Shaping a nanobody against a Burkholderiales head-tail adaptor protein

The target, a head-tail adaptor protein from Burkholderiales: MRLYGTSKLAKFAEAHPSSRGPLATWQLEVEEATWSGPDAVRARYLTAVVEPIRVVFNIKDLYKIDVTTRFERGVLLVENVWAVTLAPALRRSANSAAMGSRA

The starting binder, a nanobody: QVQLQESGGGLVQPGGSLRLSCSASGSIFDDERVGWYRQALGKQRELVANIVIDIFIDYIDSVKGRFTISRDNAKNMVYLQMNSLKPEDTAVYFCNAEVYQASGPPGTVDYWGQGTQVTVSS

Predicted structure:
């Protein structure tokens, strides 16, 4: 699969060094995989939450990776990465002039 | 820190075209989501279009076939080509960037421009 959003993995590994090995192993496996659809992901990752165009991977019960999928194009996009002991951040504005969020 | 500035808004007749531009000051990676939102008077801000790389492109149904989002990473620019404009497209258009933070609660932080007015006269 072609994996995009890997800058988020790098940023997370810098902030959470214990994640570096597990995330690198996951990234390598995804890049080597030839998944044709959601069922192929479910078969390999039994603890993953799999939806038609979204997967949340569970990495060693320590980390979550939220991914947008386009199986027909053979591509995945990392959207978010977090530790299981930390809730993912709510989306927030960095400036007060425009208060909005994506649903 | 990212700063966004929109340009290209204005007054146009129904059926007309406008091209919105968004310049970013600061680093936005190619794999970060950038896009356009709009807010009509008395309404909530709504997504119009977003883009990640040239692969993950989404539009709201009401603009499909009329609007085209594009990105020039060398110039750190995002564009919205708006064709066949209608009175219901009248709004303030905002550029948005979703930048991932790994520190504190990991997640996205939204950066916004100040907006540019688009008015389609009827």
């Amino acid at each position: 699969m072609r994996l995009y959003g890997t800058s988020k993995l790098a940023k997370f590994a810098e902030a959470h060094p214990s994640s570096r090995g597990p995330l690198a192993t996951w990234q390598l496996e995804v890049e080597e995989a030839t998944w044709s659809g959601p069922d192929a992901v479910r078969a390999r990752y039994l603890t993953a939450v799999v939806e038609p165009i979204r997967v949340v991977f569970n990495i060693k019960d320590l980390y979550k990776i939220d991914v947008t999928t386009r199986f027909e194009r053979g591509v995945l996009l990392v959207e978010n990465v977090w530790a299981v002991t930390l809730a993912p951040a709510l989306r927030r504005s960095a400036n007060s002039a425009a208060m909005g969020s994506r649903a | 820190q990212v700063q966004l500035q929109e340009s290209g808004g204005g007054l146009v007749q129904p059926g007309g075209s406008l091209r919105l531009s968004c310049s970013a000051s600061g680093s936005i990676f190619d794999d970060e989501r950038v896009g356009w939102y709009r807010q009509a008077l008395g309404k909530q801000r709504e997504l119009v279009a977003n883009i990640v790389i040239d692969i993950f492109i989404d539009y709201i149904d009401s603009v499909k076939g009329r609007f085209t989002i594009s990105r020039d990473n060398a110039k750190n620019m995002v564009y919205l080509q708006m064709n066949s404009l209608k009175p219901e497209d009248t709004a303030v258009y905002f550029c948005n960037a979703e930048v991932y933070q790994a520190s504190g609660p990991p997640g996205t932080v939204d950066y916004w421009g100040q907006g540019t007015q688009v008015t389609v006269s009827s």

The binder's CDR1 loop lies against the target's helix around Ser7, Lys8 and Lys11. CDR2 covers target strands carrying Tyr4, Val75 and Leu77, while CDR3 reaches the target's Phe12, Asn80 to Trp82, and the loop beyond. Numbering runs sequentially along each chain, without an antibody scheme, and all replacements are in the binder. Every structure and outcome here is a computed prediction, untested by experiment.

1. Binder Asp31 hydrogen-bonds to target Ser7 and Lys8, binder Glu98 forms a salt bridge with target Arg91, and binder Tyr111 has no lasting contact. Could D31E, E98F and Y111G cost the binder some of its grip? Yes, the predicted grip loosens. Glu31 still bonds to target Ser7 but loses Lys8, Phe98 cannot form the salt bridge, and the binder shifts. Either loss could contribute.

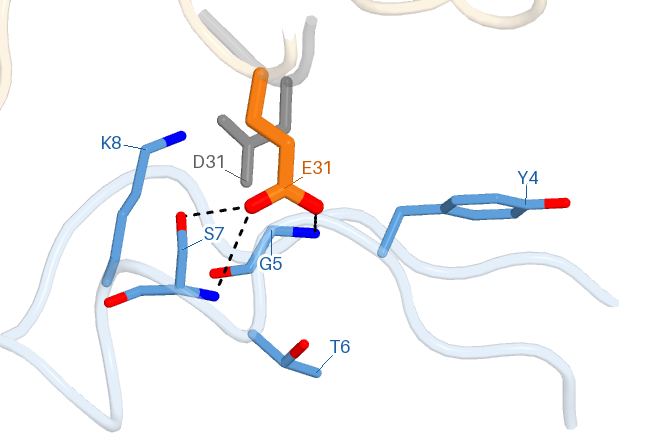
D31E near target Gly5, Ser7 and Lys8, with old side chains gray, new ones orange and target residues blue. Each close-up shows one of several predicted models, with close polar atoms joined by dashes; the description keeps to bonds found in a majority of the models.

2. Binder Tyr100 rests against target Lys8, Lys11 and Asn80 and hydrogen-bonds to the Val81 backbone, while binder Ser103 grazes target Ala15. What consequence do Y100D and S103R have for binding? Predicted binding becomes much weaker. Asp100 loses target Asn80 and Val81, Arg103 finds no partner, and the binder moves. Aspartate is probably too short to span the tyrosine's site, though Arg103 may share the blame.

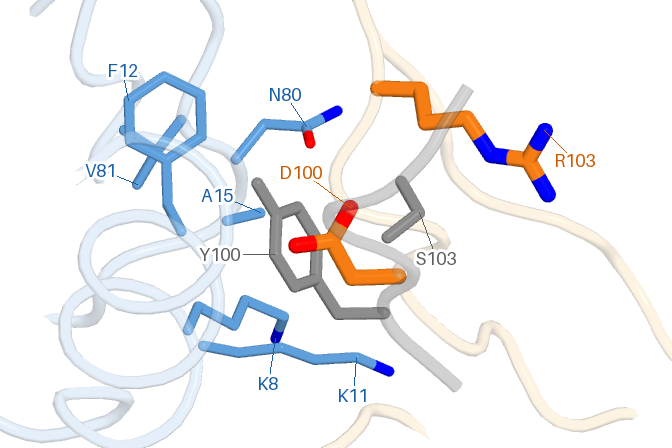
Y100D and S103R near target Lys8, Lys11, Ala15 and Val81.

3. Binder Phe56 nestles among target Thr68, Arg70, Val75 and Leu77. True or false: F56S would boost affinity. False; predicted affinity goes down. Ser56 makes only a backbone hydrogen bond to target Arg73. A small polar side chain presumably leaves bare the largely nonpolar patch that the ring covers.

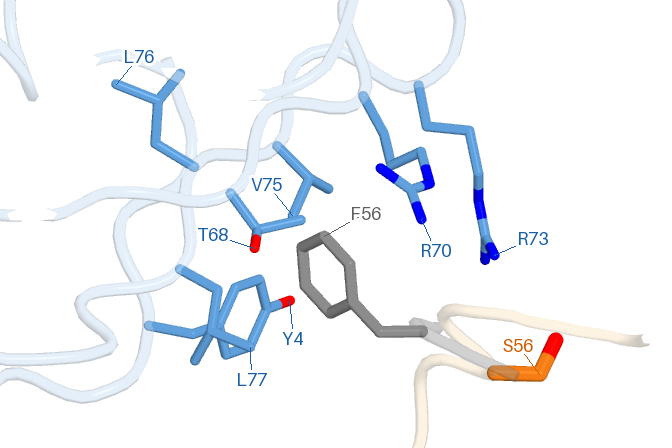
F56S near target Thr68, Arg70, Val75 and Leu77.

4. Binder Val109 only brushes target Arg92. Is binding worse or better with V109G? Neither; predicted binding is about the same. Gly109 has no lasting contact and the binder settles a little differently, which suggests that the valine contributes little. The starting design remains the best design so far.

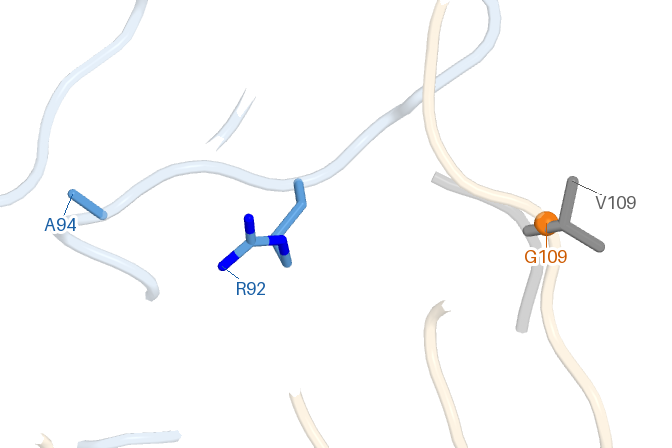
V109G near target Arg92 and Ala94.

5. Binder Ala102 touches target Lys11 and Phe12, and binder Thr108 skims target Glu79 and Leu90 to Arg92. Could A102P and T108L cost the binder some grip? No, the predicted grip tightens, and this mutant becomes the best design so far. Pro102 stays against target Lys11 and gains a backbone hydrogen bond to His16, while Leu108 remains peripheral. Proline may stiffen CDR3 in a useful shape, but the two effects cannot be separated.

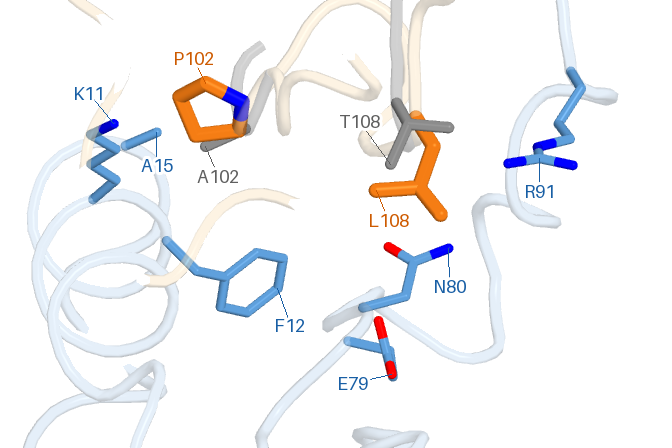
A102P and T108L near target Lys11, Phe12, Glu79 and Arg91.

6. Binder Ile53 leans on target Tyr4. What consequence does I53L have for binding? Essentially none is predicted, and the replacement is not kept. Leu53 meets the same ring, as might be expected of a side chain so similar in size and greasiness.

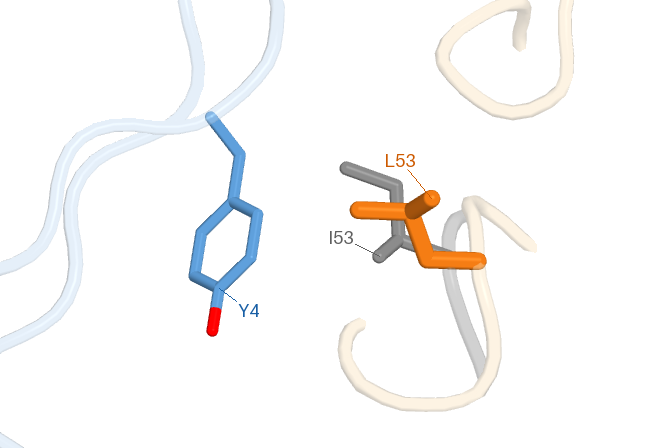
I53L beside target Tyr4, with the earlier binder overlaid on the new pose.

7. Binder Glu32 now only grazes target Lys11, binder Ile55 touches target Tyr4, and binder Asp58 forms a salt bridge with target Arg70. True or false: E32D, I55Y and D58L would boost affinity. True, predicted affinity goes up, and all three enter the best design so far. The binder repositions, with Tyr55 spreading over target Tyr4, Arg73 and Val75, Leu58 meeting target Ser101 and Ala103, and Asp32 just reaching target Lys8. The broader packing plausibly outweighs the lost salt bridge, although no single replacement can claim the gain.

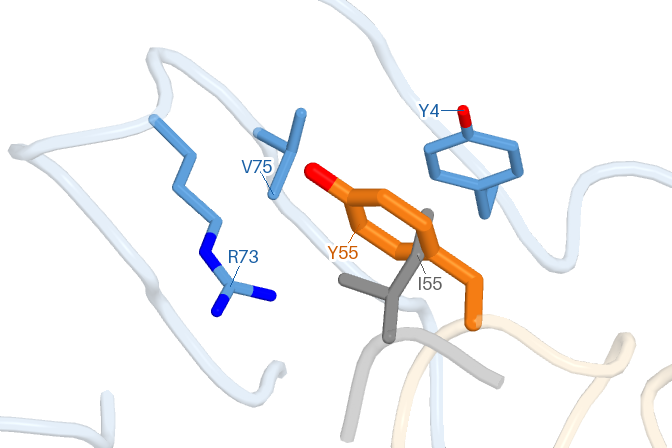
I55Y near target Tyr4, Arg73 and Val75.

8. Binder Asn50 hydrogen-bonds to the backbone of target Ser101, binder Leu58 lies against the same tail, and binder Pro102 touches target Lys11. Is binding worse or better with N50R, L58V and P102T? Much worse, by prediction. Thr102 keeps target Lys11, but Arg50 and Val58 lose the tail and the binder moves. Arginine may be too long and valine too short to hold it.

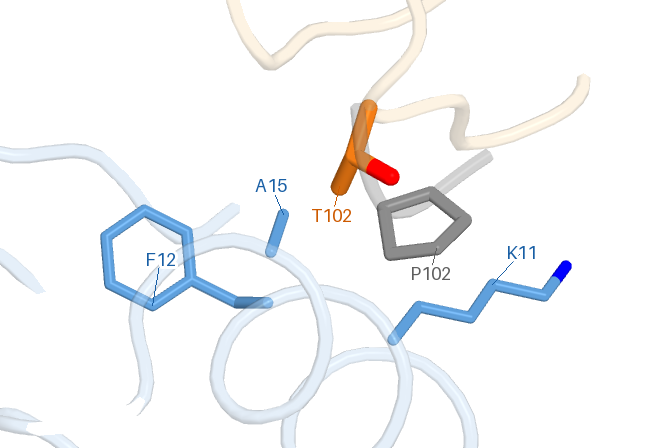
P102T near target Lys11, Phe12 and Ala15.

9. Binder Asp31 hydrogen-bonds to target Ser7 and Lys8, while binder Ser103 and Leu108 lightly touch the edges of the site. Could D31I, S103A and L108F cost the binder some grip? Yes, the predicted grip loosens greatly, and the mutant cannot be placed reliably on the target. With no contacts to inspect, one guess is that isoleucine cannot replace the carboxylate's hydrogen bonding at the start of the target helix.

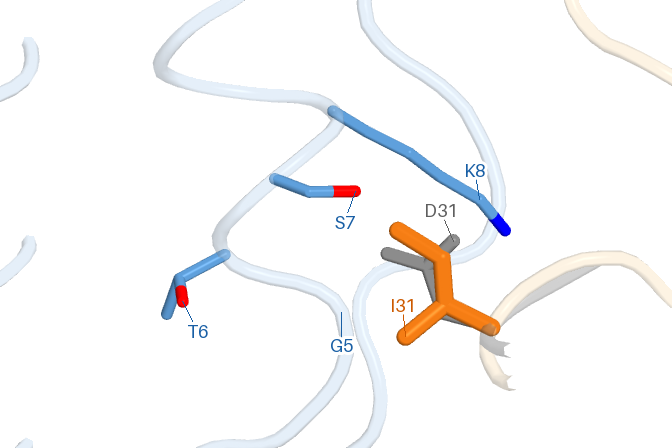
D31I near target Gly5, Ser7 and Lys8, with the mutant overlaid on the earlier pose.

10. Binder Arg33 forms a salt bridge with target Glu79, binder Tyr100 spans target Lys8 to Val81, and binder Ser103 brushes target Ala15 and His16. What consequence do R33L, Y100S and S103N have for binding? Predicted binding becomes far weaker, and no trustworthy arrangement emerges. Removing both a charge pair and a well-seated ring is a likely cause.

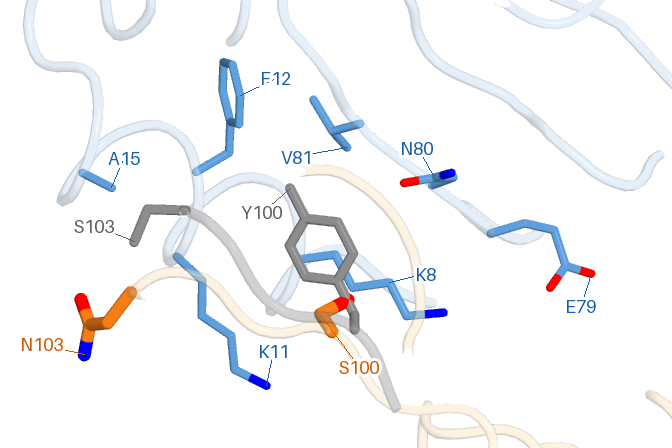
Y100S and S103N near target Lys11, Ala15 and Val81, with the mutant overlaid on the earlier pose.

11. Binder Tyr100 sits between the target's helix and strand, binder Pro105 has no lasting contact here, and binder Gly107 grazes target Asn80. True or false: Y100V, P105T and G107I would boost affinity. False; predicted affinity falls sharply, and the binder's placement is uncertain. Valine lacks tyrosine's reach and hydroxyl, and replacing proline and glycine may also reshape the loop.

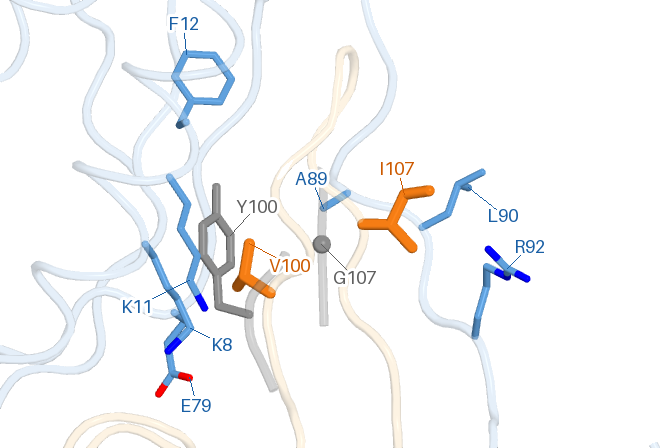
Y100V and G107I near target Lys8, Lys11, Glu79 and Leu90.

12. Binder Ile53 still leans on target Tyr4. Is binding worse or better with I53N? Better, by prediction, making this mutant the best design so far. Asn53 scarcely meets target Tyr4, but binder Asp31 regains a hydrogen bond to the target's Ser7 backbone, and binder Phe56 adds target Thr68 and Leu76. Since leucine here changes little, the smaller polar residue may help by letting other residues settle.

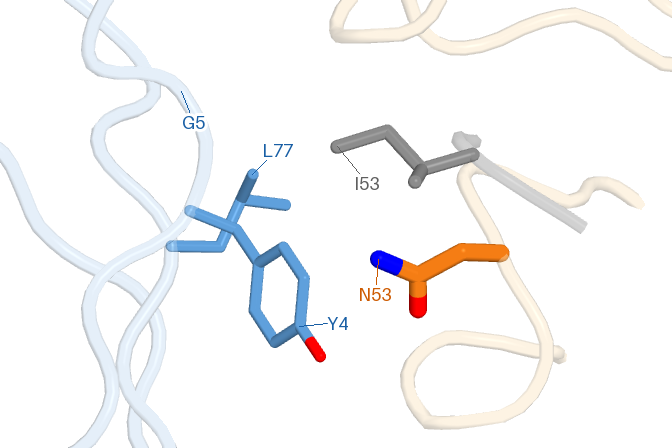
I53N near target Tyr4, Gly5 and Leu77.

13. Binder Phe29 touches target Lys11, binder Tyr100 holds target Lys8, Lys11, Asn80 and Val81, and binder Leu108 skims target Glu79. Could F29L, Y100R and L108Y cost the binder some grip? Yes, the predicted grip loosens greatly. Leu29 keeps target Lys11 and Tyr108 hydrogen-bonds to target Glu79, but Arg100 retains only target Lys8. The new bonds apparently cannot make up for the missing ring.

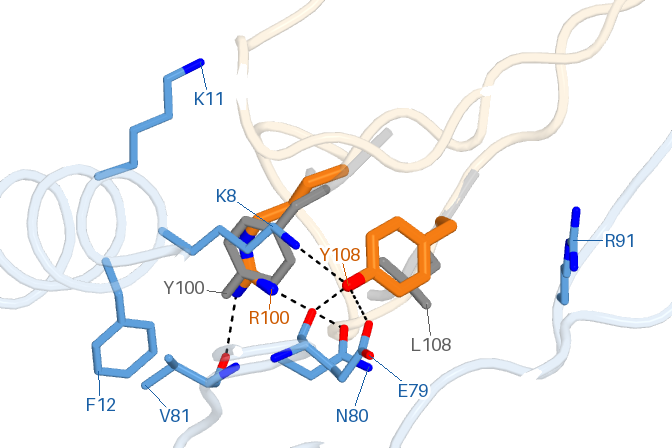
Y100R and L108Y near target Lys8, Lys11, Glu79 and Val81.

14. Binder Arg33 pairs with target Glu79 and lies along target Ser101 and Arg102. What consequence does R33V have for binding? Predicted binding becomes weaker. Val33 hardly reaches target Glu79 and loses the tail, so both the positive charge and the length of arginine probably matter.

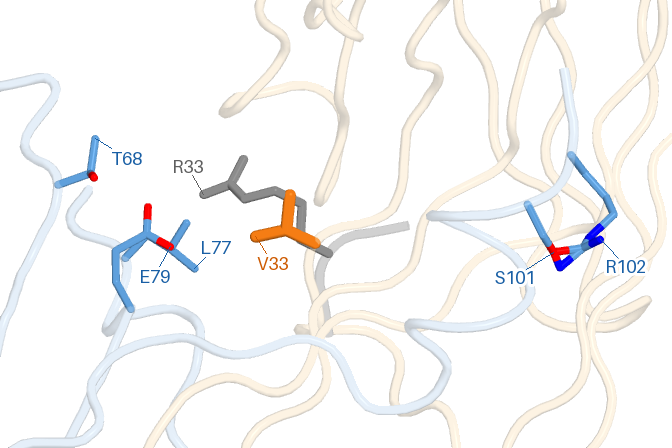
R33V near target Glu79, Ser101 and Arg102.

15. Binder Asn50 hydrogen-bonds to target Ser101, and binder Leu108 is peripheral. Binder Pro106 tucks against target Phe12, Trp82 and Leu86, with a backbone bond to Ala89. True or false: N50H, P106I and L108S would boost affinity. False; predicted affinity drops steeply. His50 loses its partner, Ile106 trades the hydrophobic cluster for a backbone bond to target Asn80, and Ser108 stays marginal. The binder shifts and its Phe56 loses contacts too, perhaps because proline helps seat the whole interface.

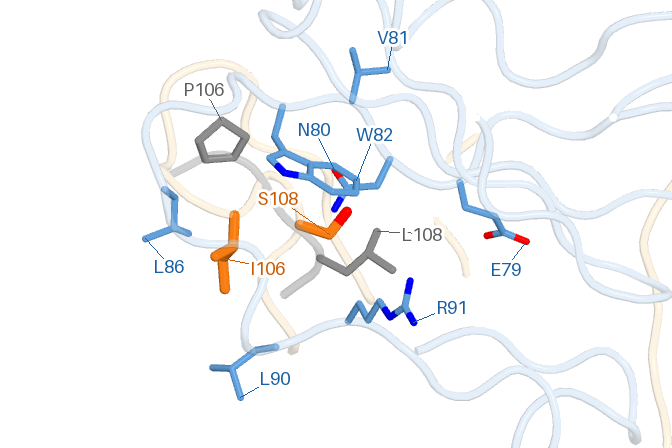
P106I and L108S near target Glu79, Asn80, Trp82 and Leu86.

16. Binder Tyr55 covers target Tyr4, Arg73 and Val75, binder Leu58 touches target Arg102 and Ala103, and binder Gln101 has no lasting contact. Is binding worse or better with Y55H, L58Q and Q101N? Worse, by prediction. His55 hydrogen-bonds to target Tyr4 and Arg73, Gln58 bonds to target Ser101, and Asn101 stays free. Such exposed hydrogen bonds compete with water and may be worth less than the packing they replace.

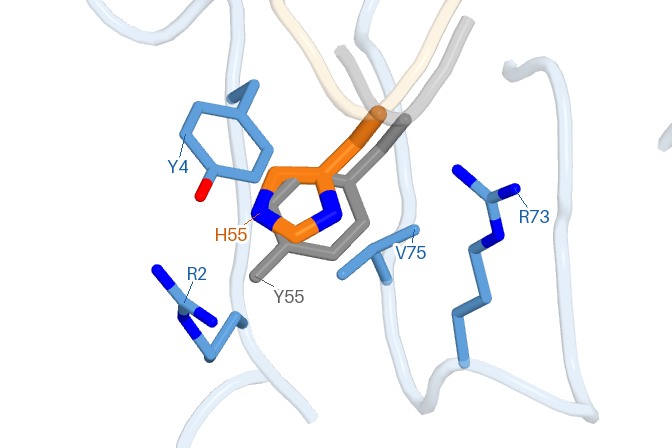
Y55H near target Tyr4, Arg73 and Val75.

17. Binder Tyr100 lies against target Lys8, Lys11 and Asn80 and hydrogen-bonds to the Val81 backbone. Could Y100E cost the binder some grip? Yes, the predicted grip loosens greatly. Glu100 touches only target Lys11, and the binder shifts. This lone replacement suggests that a charge complementary to the lysines cannot substitute for the ring and hydroxyl, consistent with every other mutant at this position.

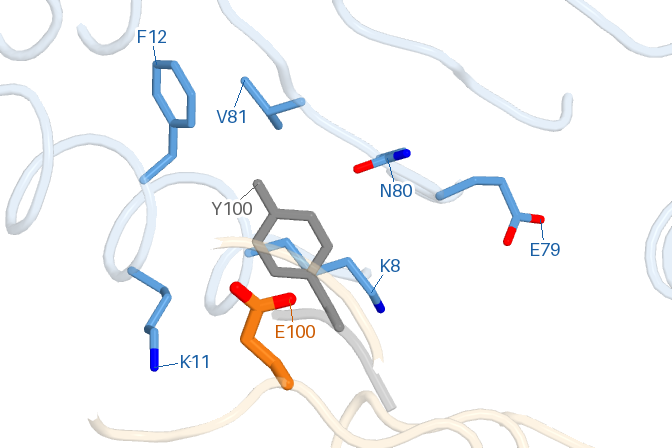
Y100E near target Lys8, Lys11, Asn80 and Val81.

The best design overall is mutant 12, which carries E32D, I53N, I55Y, D58L, A102P and T108L and is predicted to bind far better than the start, with a confidently modelled interface.

Its sequence: QVQLQESGGGLVQPGGSLRLSCSASGSIFDDDRVGWYRQALGKQRELVANIVNDYFILYIDSVKGRFTISRDNAKNMVYLQMNSLKPEDTAVYFCNAEVYQPSGPPGLVDYWGQGTQVTVSS

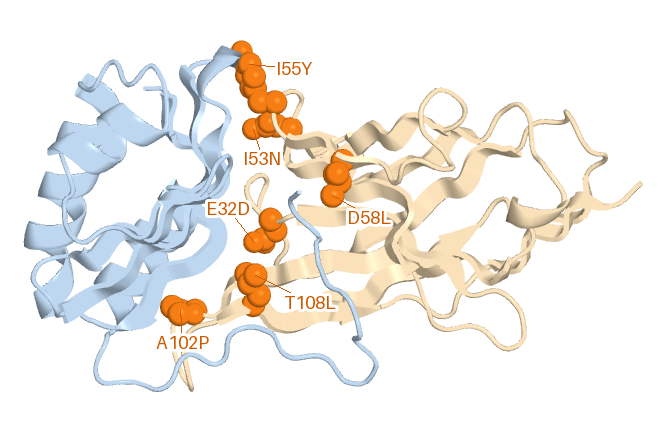
The final complex, with the target pale blue, the binder pale orange and side chains that differ from the start as orange spheres.

What does this target want from a binder? The predictions favor tyrosine at binder position 100, bridging the target's helical lysines and Val81, and phenylalanine at 56, over target Val75 and Leu77. They also favor arginine at 33, opposite target Glu79, and the small polar asparagine at 53. Single replacements support each of these choices.

On evidence from combined replacements, they favor binder Asp31 at the start of the target helix, Tyr55 over target Tyr4, Asn50 and Leu58 along the target's tail, Pro102 beside target Lys11, and Pro106 against target Phe12, Trp82 and Leu86. Binder position 109 appears tolerant. The predictions argue against shrinking or charging the main aromatic residues, removing Arg33, or trading broad packing for extra hydrogen bonds.